# A nanobody against a helix-and-loop site on a bacterial monooxygenase

A protein surface that mixes small nonpolar side chains with charges and exposed backbone poses a chemical problem: a partner must cover the nonpolar parts while making up for the water it strips from the polar ones. One such site lies on a bacterial antibiotic biosynthesis monooxygenase, the target in this series of nanobody mutants.

Target sequence: MILRAWTGRIRTADEAEYAAYIEATGGREYLATPGCLGWQMIFRDLGDGTSEVSTLSWWTGMDAIHGFAGPEPERAVYYPEDDRFLLDRPPQVRHHRVVAGALPTGG

Starting nanobody: EVQLVESGGRLVRTGGSLRLSCAASGSTSDIGGMGWFRQAPGKEREVVAIIHFVRGITWHADFVKGRFTISRDNAKNTVYLQMNSLKPEDTAVYYCAANLYGVVQEYWGQGTQVTVSS

Modelled complex:
């Protein structure tokens, strides 16, 4: 199991609008990819009027990530409105081997 | 609900060709992507090819080396796997999978057996 972590920085005032945008774009496209196990979006207020934003997605393996990200999975998948929001370009993408853990109980 | 039906698996000789079909029915408008997987006896299931409907991209595993091609007939909600230059190592049950757009939901077909003889 692989965790793909995408990380960027936005204006804190834009958090709600950006969350809705990513849910309609990257979030739906993660889930549409065979072998995607789920995803989450998280924010951290940096205290300077900006926020760190990450999407975290879980995958059966790197082969499945290729079905989302194409042949260069370390590159960020770019959406048209990202230029309105992202303060740092390109966003960082990292892949992590998941070796232990438990998921929160869900409804 | 989405139902997936694979067809086209059979016995073929080494070097032969085969086309697999996966027909989707039911609530198919919510399908965002499809893929082909295979499992040989005593081995783990592995991805062969993926087609992402929204991004319009395809991906093929390195071990098929341009011998296999995934394609889609959007009008029929059907994906295909064209398999050329078949090898005994390609012997497996081939499964179709479909993922819904916007929710965590993946559907699987029953599988179709491909057997490649020397």
């Amino acid at each position: 199991m692989i965790l793909r972590a995408w990380t960027g920085r936005i204006r804190t005032a834009d958090e709600a609008e950006y969350a809705a945008y990513i849910e309609a774009t990257g979030g739906r496209e993660y889930l549409a990819t065979p072998g995607c196990l789920g995803w989450q979006m998280i924010f951290r207020d940096l205290g300077d009027g900006t926020s760190e934003v990450s999407t975290l997605s879980w995958w059966t393996g790197m082969d499945a990530i290729h079905g989302f990200a194409g042949p260069e999975p370390e590159r960020a998948v770019y959406y048209p409105e990202d230029d309105r929001f992202l303060l740092d370009r390109p966003p960082q993408v990292r892949h992590h081997r998941v070796v232990a853990g438990a998921l929160p109980t869900g409804g | 609900e989405v139902q997936l039906v694979e067809s086209g698996g059979r016995l073929v000789r080494t070097g032969g060709s085969l086309r697999l079909s996966c027909a989707a029915s039911g609530s198919t408008s919510d399908i965002g992507g499809m893929g082909w997987f295979r499992q040989a006896p005593g081995k783990e299931r592995e991805v062969v090819a993926i087609i992402h409907f929204v991004r319009g991209i395809t991906w093929h595993a390195d071990f098929v080396k341009g011998r296999f091609t995934i394609s889609r007939d959007n009008a029929k909600n059907t994906v295909y796997l064209q398999m050329n230059s078949l090898k005994p190592e390609d012997t497996a049950v081939y499964y179709c999978a479909a993922n819904l757009y916007g929710v965590v939901q993946e559907y699987w077909g029953q599988g179709t057996q491909v057997t490649v003889s020397s």

The site comprised a target helix bearing Arg28, Glu29, Leu31 and Ala32, a loop from Thr33 to Cys36 leading into a strand, and another helix around Asp63 to Ala69. All three binder CDR loops and part of the framework met it. Numbering is sequential along each chain and follows no antibody scheme.

All structures and outcomes were computed predictions of the interface, and none was measured. Each mutant was made from, and compared with, the best design so far. Swapped residues are always the binder's, and the residues they touched are the target's.

## Between the loop and the helices

The swap Ile50→Leu altered a CDR2 residue resting against the target's Pro34, Ala64 and Gly67. It seemed to enhance predicted affinity greatly and was kept. Leucine touched the same residues, so the contacts alone did not explain the gain. Branching farther from the backbone may have let it fit better between loop and helix.

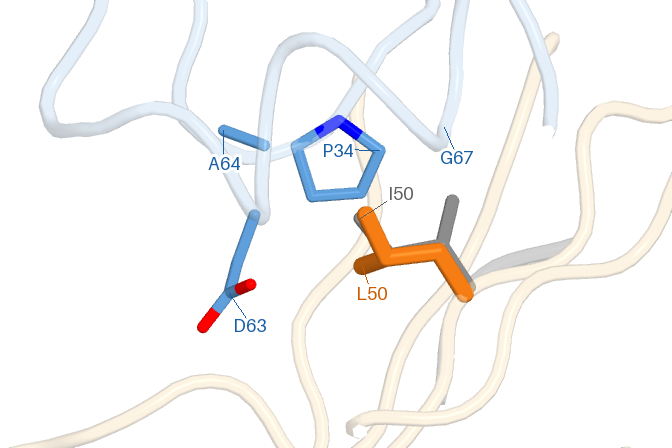
Ile50→Leu near target Pro34, Ala64 and Gly67, with the old side chain gray, the new one orange and target residues blue. Each close-up shows one of several predicted models, with close polar atoms joined by dashes; the text follows the consensus of the predictions, so the two can differ.

Asn99→Phe replaced a CDR3 amide that hydrogen-bonded to the backbone of Leu31 and Thr33 and lay against Ala32, Thr33 and Pro34. This mutant lost much of its predicted affinity and was set aside. It could not be placed reliably on the target, plausibly because a phenyl ring needs more room and cannot make those hydrogen bonds.

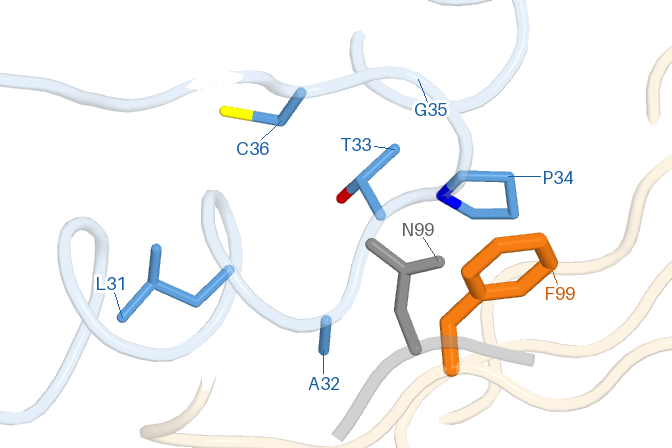
Asn99→Phe beside target Leu31, Ala32, Thr33 and Pro34.

In CDR2, Trp59→His exchanged a large ring that leaned on His66 and Pro71. With this swap, the complex was predicted to form more readily, and it was carried forward. Histidine still met His66, and it both touched and hydrogen-bonded to Asp63, while binder Ile57 reached target Gly70. A compact polar ring probably suited the carboxylate better.

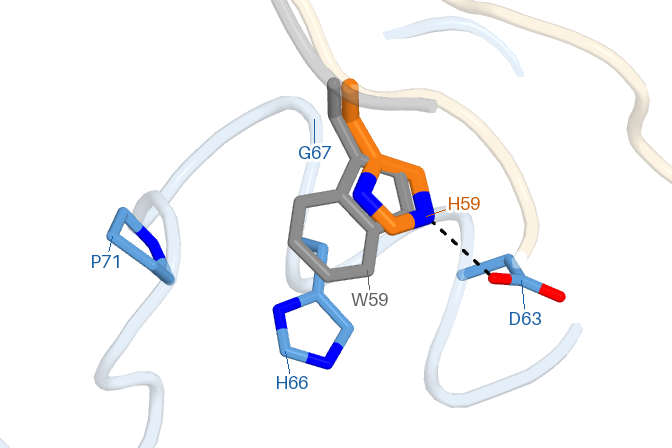
Trp59→His beside target Asp63, His66 and Pro71.

## The backbone from target Arg28 to Cys36

Gly33→Ile in CDR1 came with Tyr101→Asp in CDR3. The glycine had shared a backbone hydrogen bond with Ala32, and the tyrosine had covered Arg28 and Glu29. What the pair did was sharply reduce predicted binding, and it was dropped. No dependable binding mode emerged. Crowding at the backbone contact, loss of the ring, or an acid near Glu29 could each have contributed.

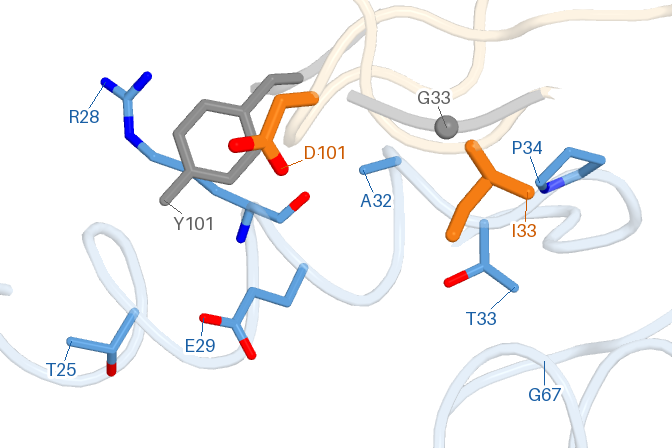
Gly33→Ile and Tyr101→Asp laid onto the earlier design's pose, near target Arg28, Glu29 and Ala32.

Glu106→Trp changed a CDR3 side chain that hydrogen-bonded to the backbone of target Gly35. The mutant was expected to bind more weakly than the best design so far, and glutamate stayed. Tryptophan merely grazed Cys36, apparently giving too little packing to repay the lost bond.

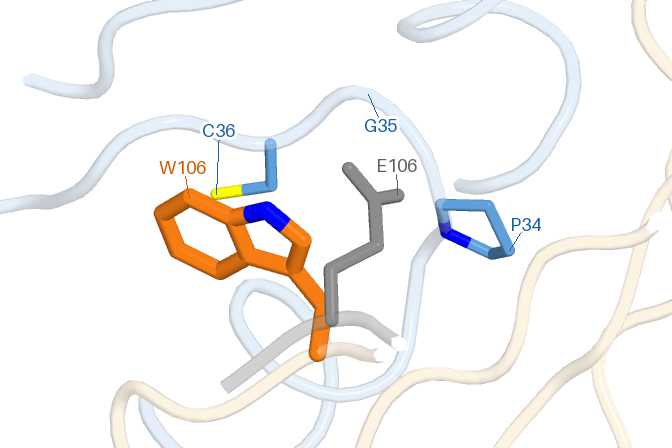
Glu106→Trp beside target Pro34, Gly35 and Cys36.

Gly32→Ala and Tyr101→Phe added a methyl where CDR1 had brushed target Ala32 and took the hydroxyl from the ring lying on Arg28 and Glu29. Against the best design so far, the computed result was far worse, and neither was kept. The alanine pressed on target Ala32, the ring retained only Arg28, and binder Gly33 lost its backbone hydrogen bond. The methyl may have displaced CDR1, although neither swap was tested alone.

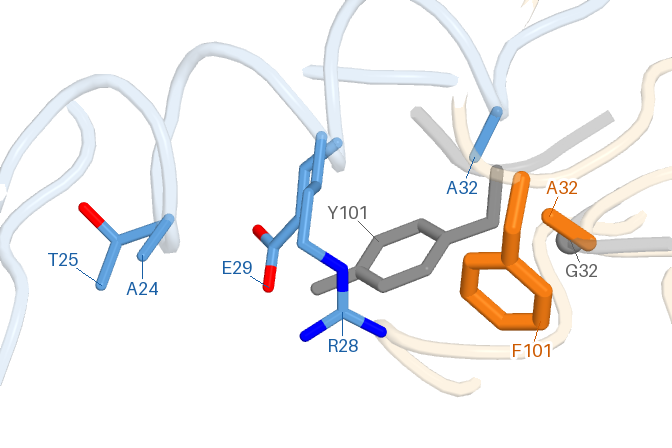
Gly32→Ala and Tyr101→Phe near target Arg28, Glu29 and Ala32.

Tyr101→Phe was next paired with Gly33→His, at the glycine bonded to target Ala32. Together they seemed to diminish predicted affinity severely and were discarded. The binder's placement became uncertain. A side chain at position 33 may have obstructed the backbone's close approach, but the missing hydroxyl could also have mattered.

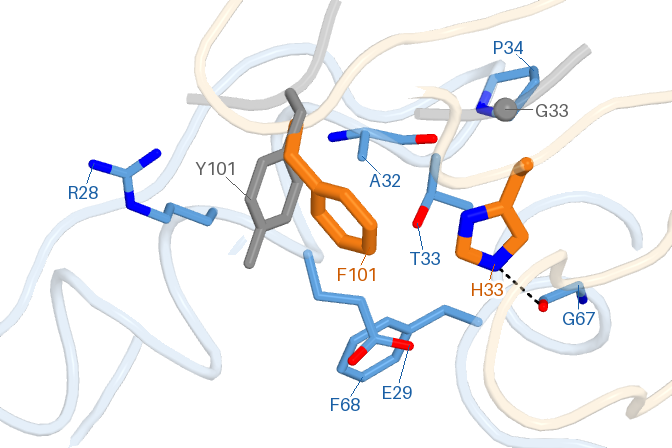
Gly33→His and Tyr101→Phe near target Arg28, Glu29, Ala32 and Thr33.

## The helix face at target Glu29 and Leu31

Val54→Leu lengthened a CDR2 residue touching Glu29, while Gly102→Ser altered a CDR3 residue that skimmed Arg28 and Leu31. This mutant gained predicted affinity and became the best design so far. Leucine spanned Arg28, Glu29 and Ala32, serine only brushed Leu31, and binder Tyr101 traded Glu29 for Ala32. Wider coverage of the helix was a plausible cause, though the swaps were not separated.

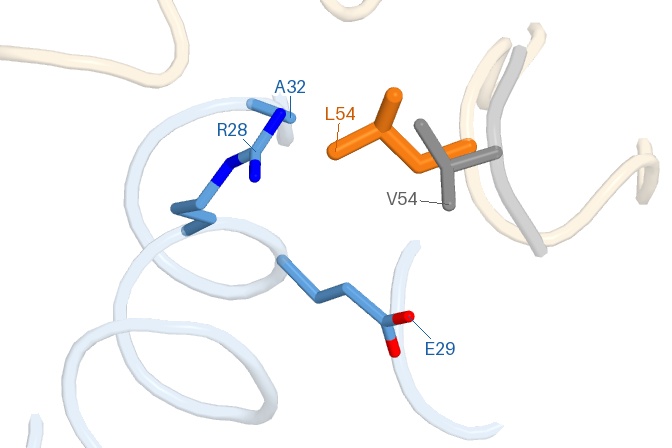
Val54→Leu beside target Arg28, Glu29 and Ala32.

His52→Arg replaced a CDR2 ring that sat against Glu29 and Thr33, hydrogen-bonding to the former's backbone and to the latter. With this swap, the complex was predicted to form less readily, so histidine remained. Arginine made a salt bridge with Glu29 and bonded to the backbone of Glu29, Gly67 and Phe68. However, the Thr33 bond vanished and binder Leu54 lost its hold on the helix, which probably outweighed the additions.

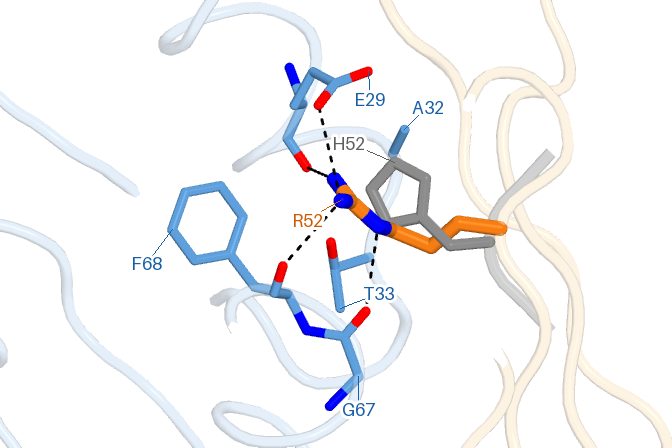
His52→Arg among target Glu29, Thr33, Gly67 and Phe68.

Gly32→Phe and Val104→Phe put rings where CDR1 had grazed target Ala32 and CDR3 had rested on Leu31. Their effect was to reduce modelled binding steeply, and both were rejected. No trustworthy complex was obtained. Either ring might have been too bulky for its place.

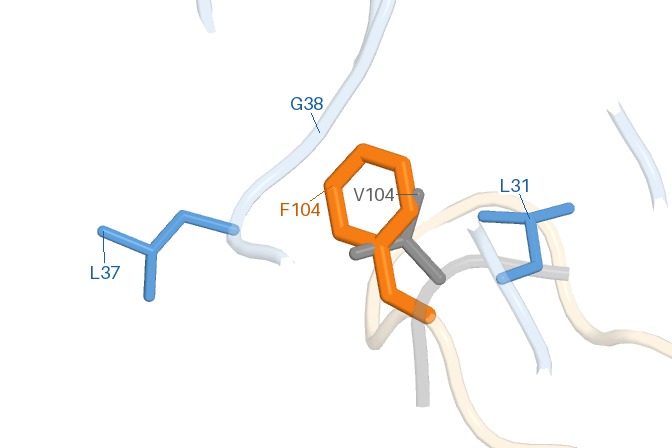
Val104→Phe near target Leu31, Leu37 and Gly38.

Asn99→Tyr and Val104→Tyr changed the amide bonded to the Leu31 and Thr33 backbone, along with the valine on Leu31. The mutant was expected to bind far more weakly than the best design so far and went no further. Both tyrosines kept their predecessors' packing partners, but the hydrogen bonds from position 99 were gone. As with Asn99→Phe, a ring appeared to be a poor substitute for the amide.

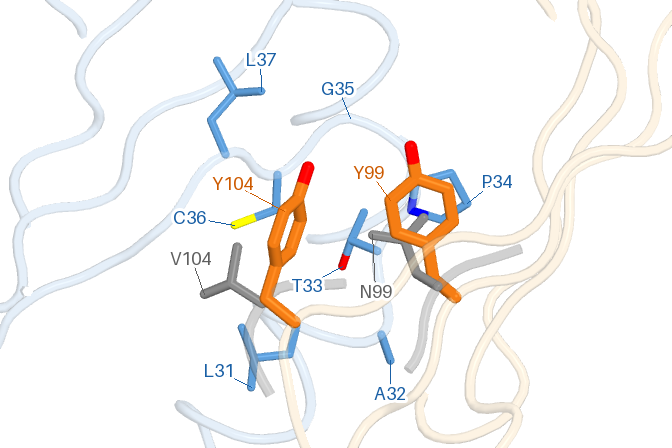
Asn99→Tyr and Val104→Tyr near target Leu31, Ala32, Thr33 and Pro34.

## Target Pro34 and its flanks

Leu50→Asp put a charge on a side chain then touching Pro34 and Gly67. Compared with the best design so far, the prediction was far worse, and leucine stayed. The model gave no reliable arrangement, probably because burying a carboxylate against this nonpolar patch costs hydration and returns little.

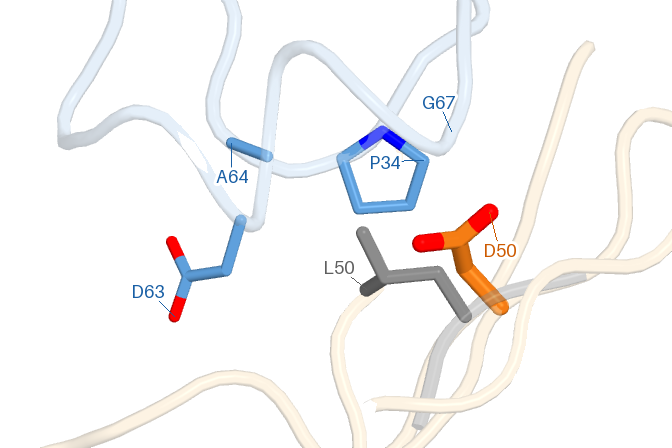
Leu50→Asp near target Pro34, Asp63, Ala64 and Gly67.

Leu54→Val and His59→Trp restored two starting residues, where leucine had spanned Arg28, Glu29 and Ala32 and histidine had met Asp63 and His66. The pair seemed to diminish predicted affinity greatly and was not retained. Valine reached only Glu29, and tryptophan touched Asp63 and His66 without the hydrogen bond. Both losses agreed with the reasons suggested for the earlier gains.

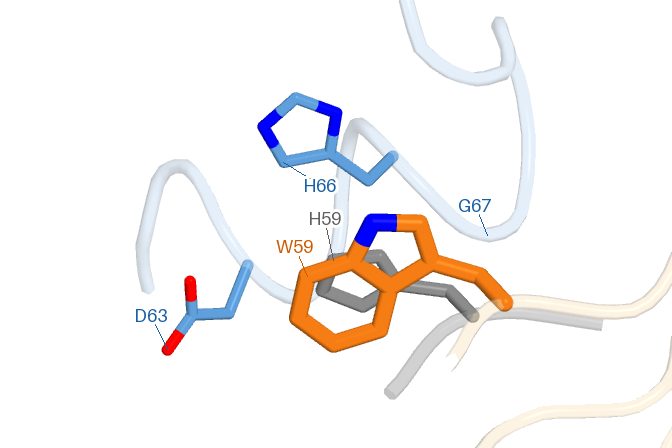
His59→Trp beside target Asp63, His66 and Gly67.

Gly35→Glu enlarged a CDR1 residue in faint contact with Pro34, while His52→Ala removed the ring bonded to Glu29 and Thr33. This mutant lost a great deal of predicted affinity and was dropped. Glutamate now lay on Pro34, binder Phe37 and Leu50 no longer did, and alanine only skimmed Gly67. Disturbed packing and lost hydrogen bonds probably both counted.

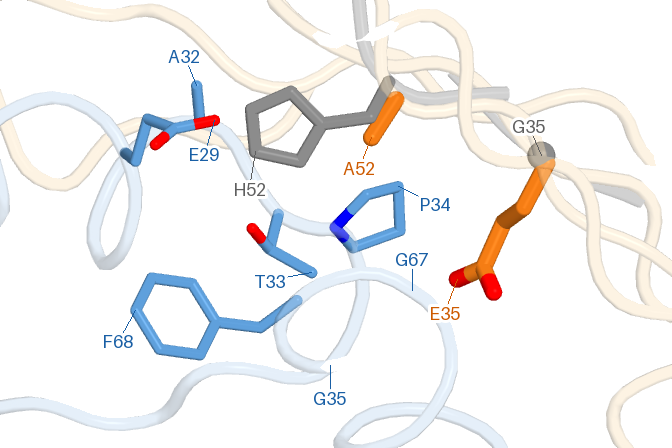
Gly35→Glu and His52→Ala near target Glu29, Thr33, Pro34 and Gly67.

Leu50→Arg and His59→Tyr changed the leucine on Pro34 and Gly67 and the histidine bonded to Asp63. With both swaps, the complex was predicted to form much less readily, and neither was adopted. Its geometry could not be settled. A long, charged residue at position 50 was a likely burden, while the tyrosine's share remained unknown.

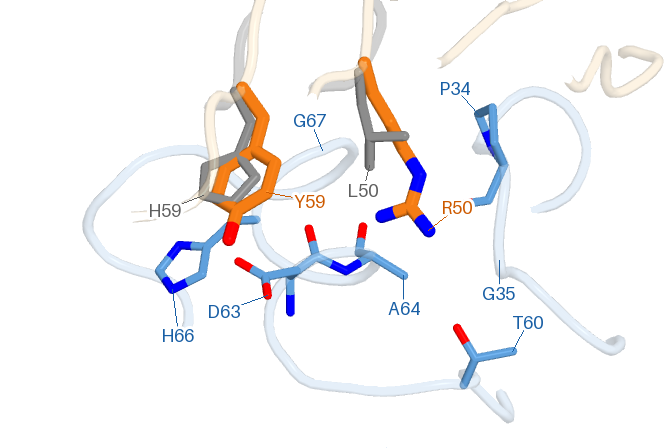
Leu50→Arg and His59→Tyr laid onto the earlier design's pose, near target Pro34, Asp63, His66 and Gly67.

Leu50→Gly removed that same leucine side chain, and Tyr101→Arg replaced the ring then lying on Arg28 and Ala32. What these did was cut predicted binding heavily, so both were abandoned. Again no convincing complex emerged. A cavity over Pro34 and repulsion from Arg28 were both possible causes.

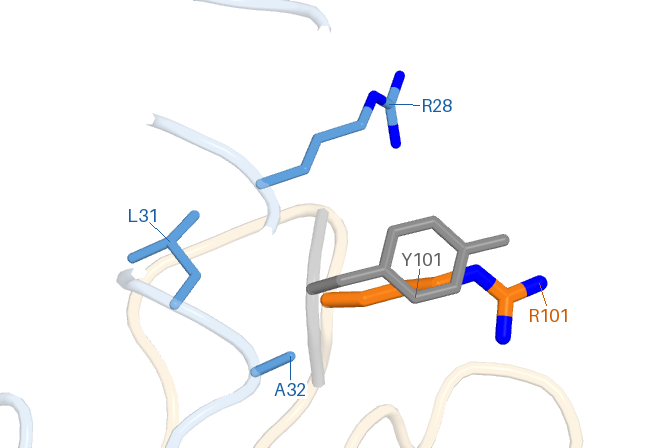
Tyr101→Arg near target Arg28, Leu31 and Ala32.

## The strand, the rim and the loop

Met34→Ala shortened a CDR1 residue that hardly met Pro34, and Val104→Leu extended the CDR3 residue on Leu31. The mutant was expected to bind more strongly than the best design so far, and both swaps were kept. Alanine stayed marginal, whereas leucine reached beyond Leu31 to Leu37 and Gly38 in the strand. That added nonpolar contact may explain the gain, though an indirect effect of the alanine could not be excluded.

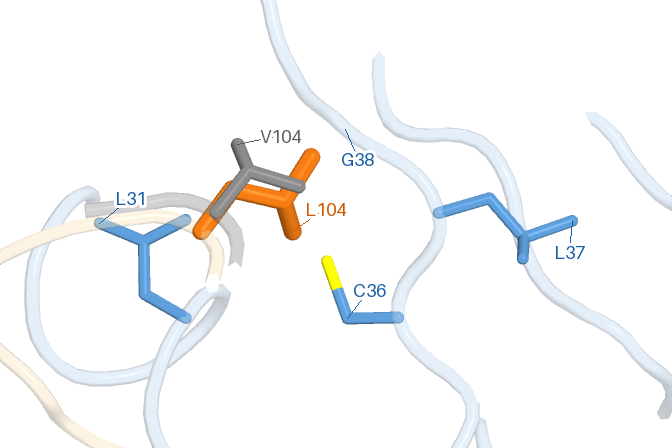
Val104→Leu beside target Leu31, Leu37 and Gly38.

Arg55→Asn replaced a CDR2 residue that formed a salt bridge with Glu29, bonded to the Phe68 backbone and touched Val77. Against the best design so far, the computed result was about equal, and arginine stayed. Asparagine hydrogen-bonded to Glu29 and the Phe68 backbone, while binder Ile57 settled against Gly67, Ala69 and Gly70. These contacts perhaps made up for the salt bridge.

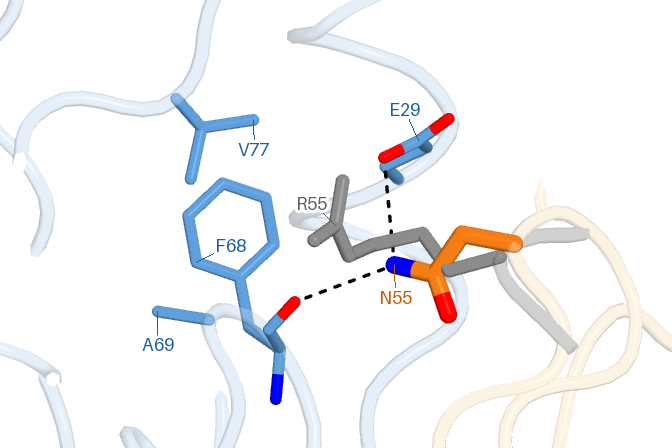
Arg55→Asn near target Glu29, Phe68 and Val77.

Gly35→Trp placed a large ring where CDR1 had only grazed Pro34. It seemed to diminish predicted affinity sharply and was rejected. Tryptophan covered target Pro34 and Gly35, but binder Phe37 left Pro34, Leu50 left Ala64, and Asn99 lost its bond to Leu31. Like glutamate at this position, it appeared to gain contact at its neighbours' expense.

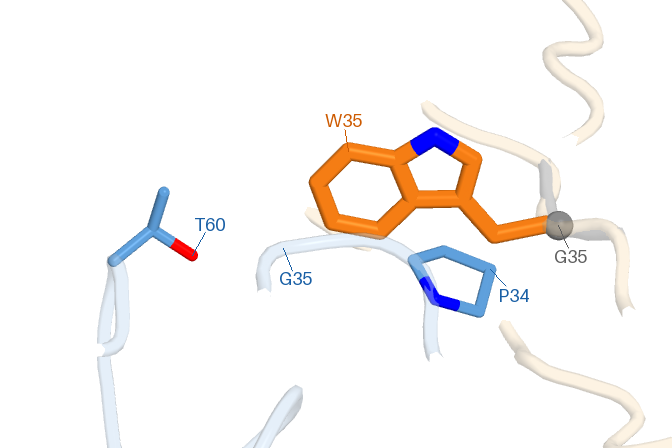
Binder Gly35→Trp beside target Pro34, Gly35 and Thr60.

## The interface as a whole

The best design overall carried Met34→Ala, Ile50→Leu, Val54→Leu, Trp59→His, Gly102→Ser and Val104→Leu. It was predicted to bind far better than the start, with a confidently modelled interface.

Final sequence: EVQLVESGGRLVRTGGSLRLSCAASGSTSDIGGAGWFRQAPGKEREVVALIHFLRGITHHADFVKGRFTISRDNAKNTVYLQMNSLKPEDTAVYYCAANLYSVLQEYWGQGTQVTVSS

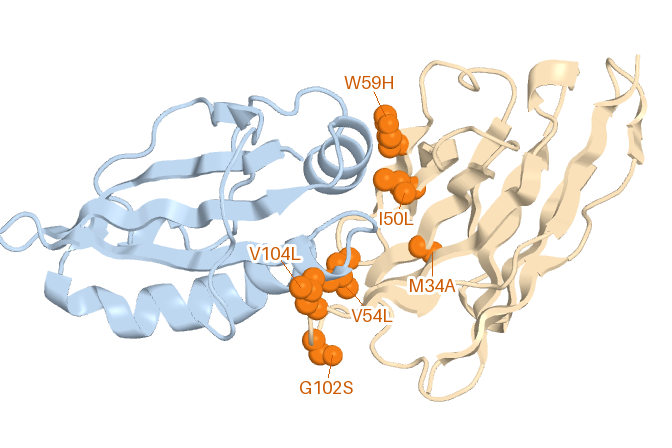
The final complex, with the target pale blue, the binder pale orange and side chains that differ from the start as orange spheres.

The predictions favored leucine at three binder positions: 50, beside Phe37 on target Pro34; 54, along the Glu29 helix; and 104, between target Leu31 and the strand. Only the first was tested alone. They also favored hydrogen-bonding side chains, with binder His52 on target Glu29 and Thr33, His59 on Asp63, and Asn99 and Glu106 on exposed backbone. Position 55 accepted either arginine or asparagine.

They disfavored charge at binder position 50, aromatic rings in place of Asn99 or Glu106, and bulk at Gly35. Binder Gly32, Gly33 and Tyr101 also seemed best left alone, although that evidence came only from paired swaps. On this target, larger side chains were favored only where the established hydrogen bonds and the packing around Pro34 survived.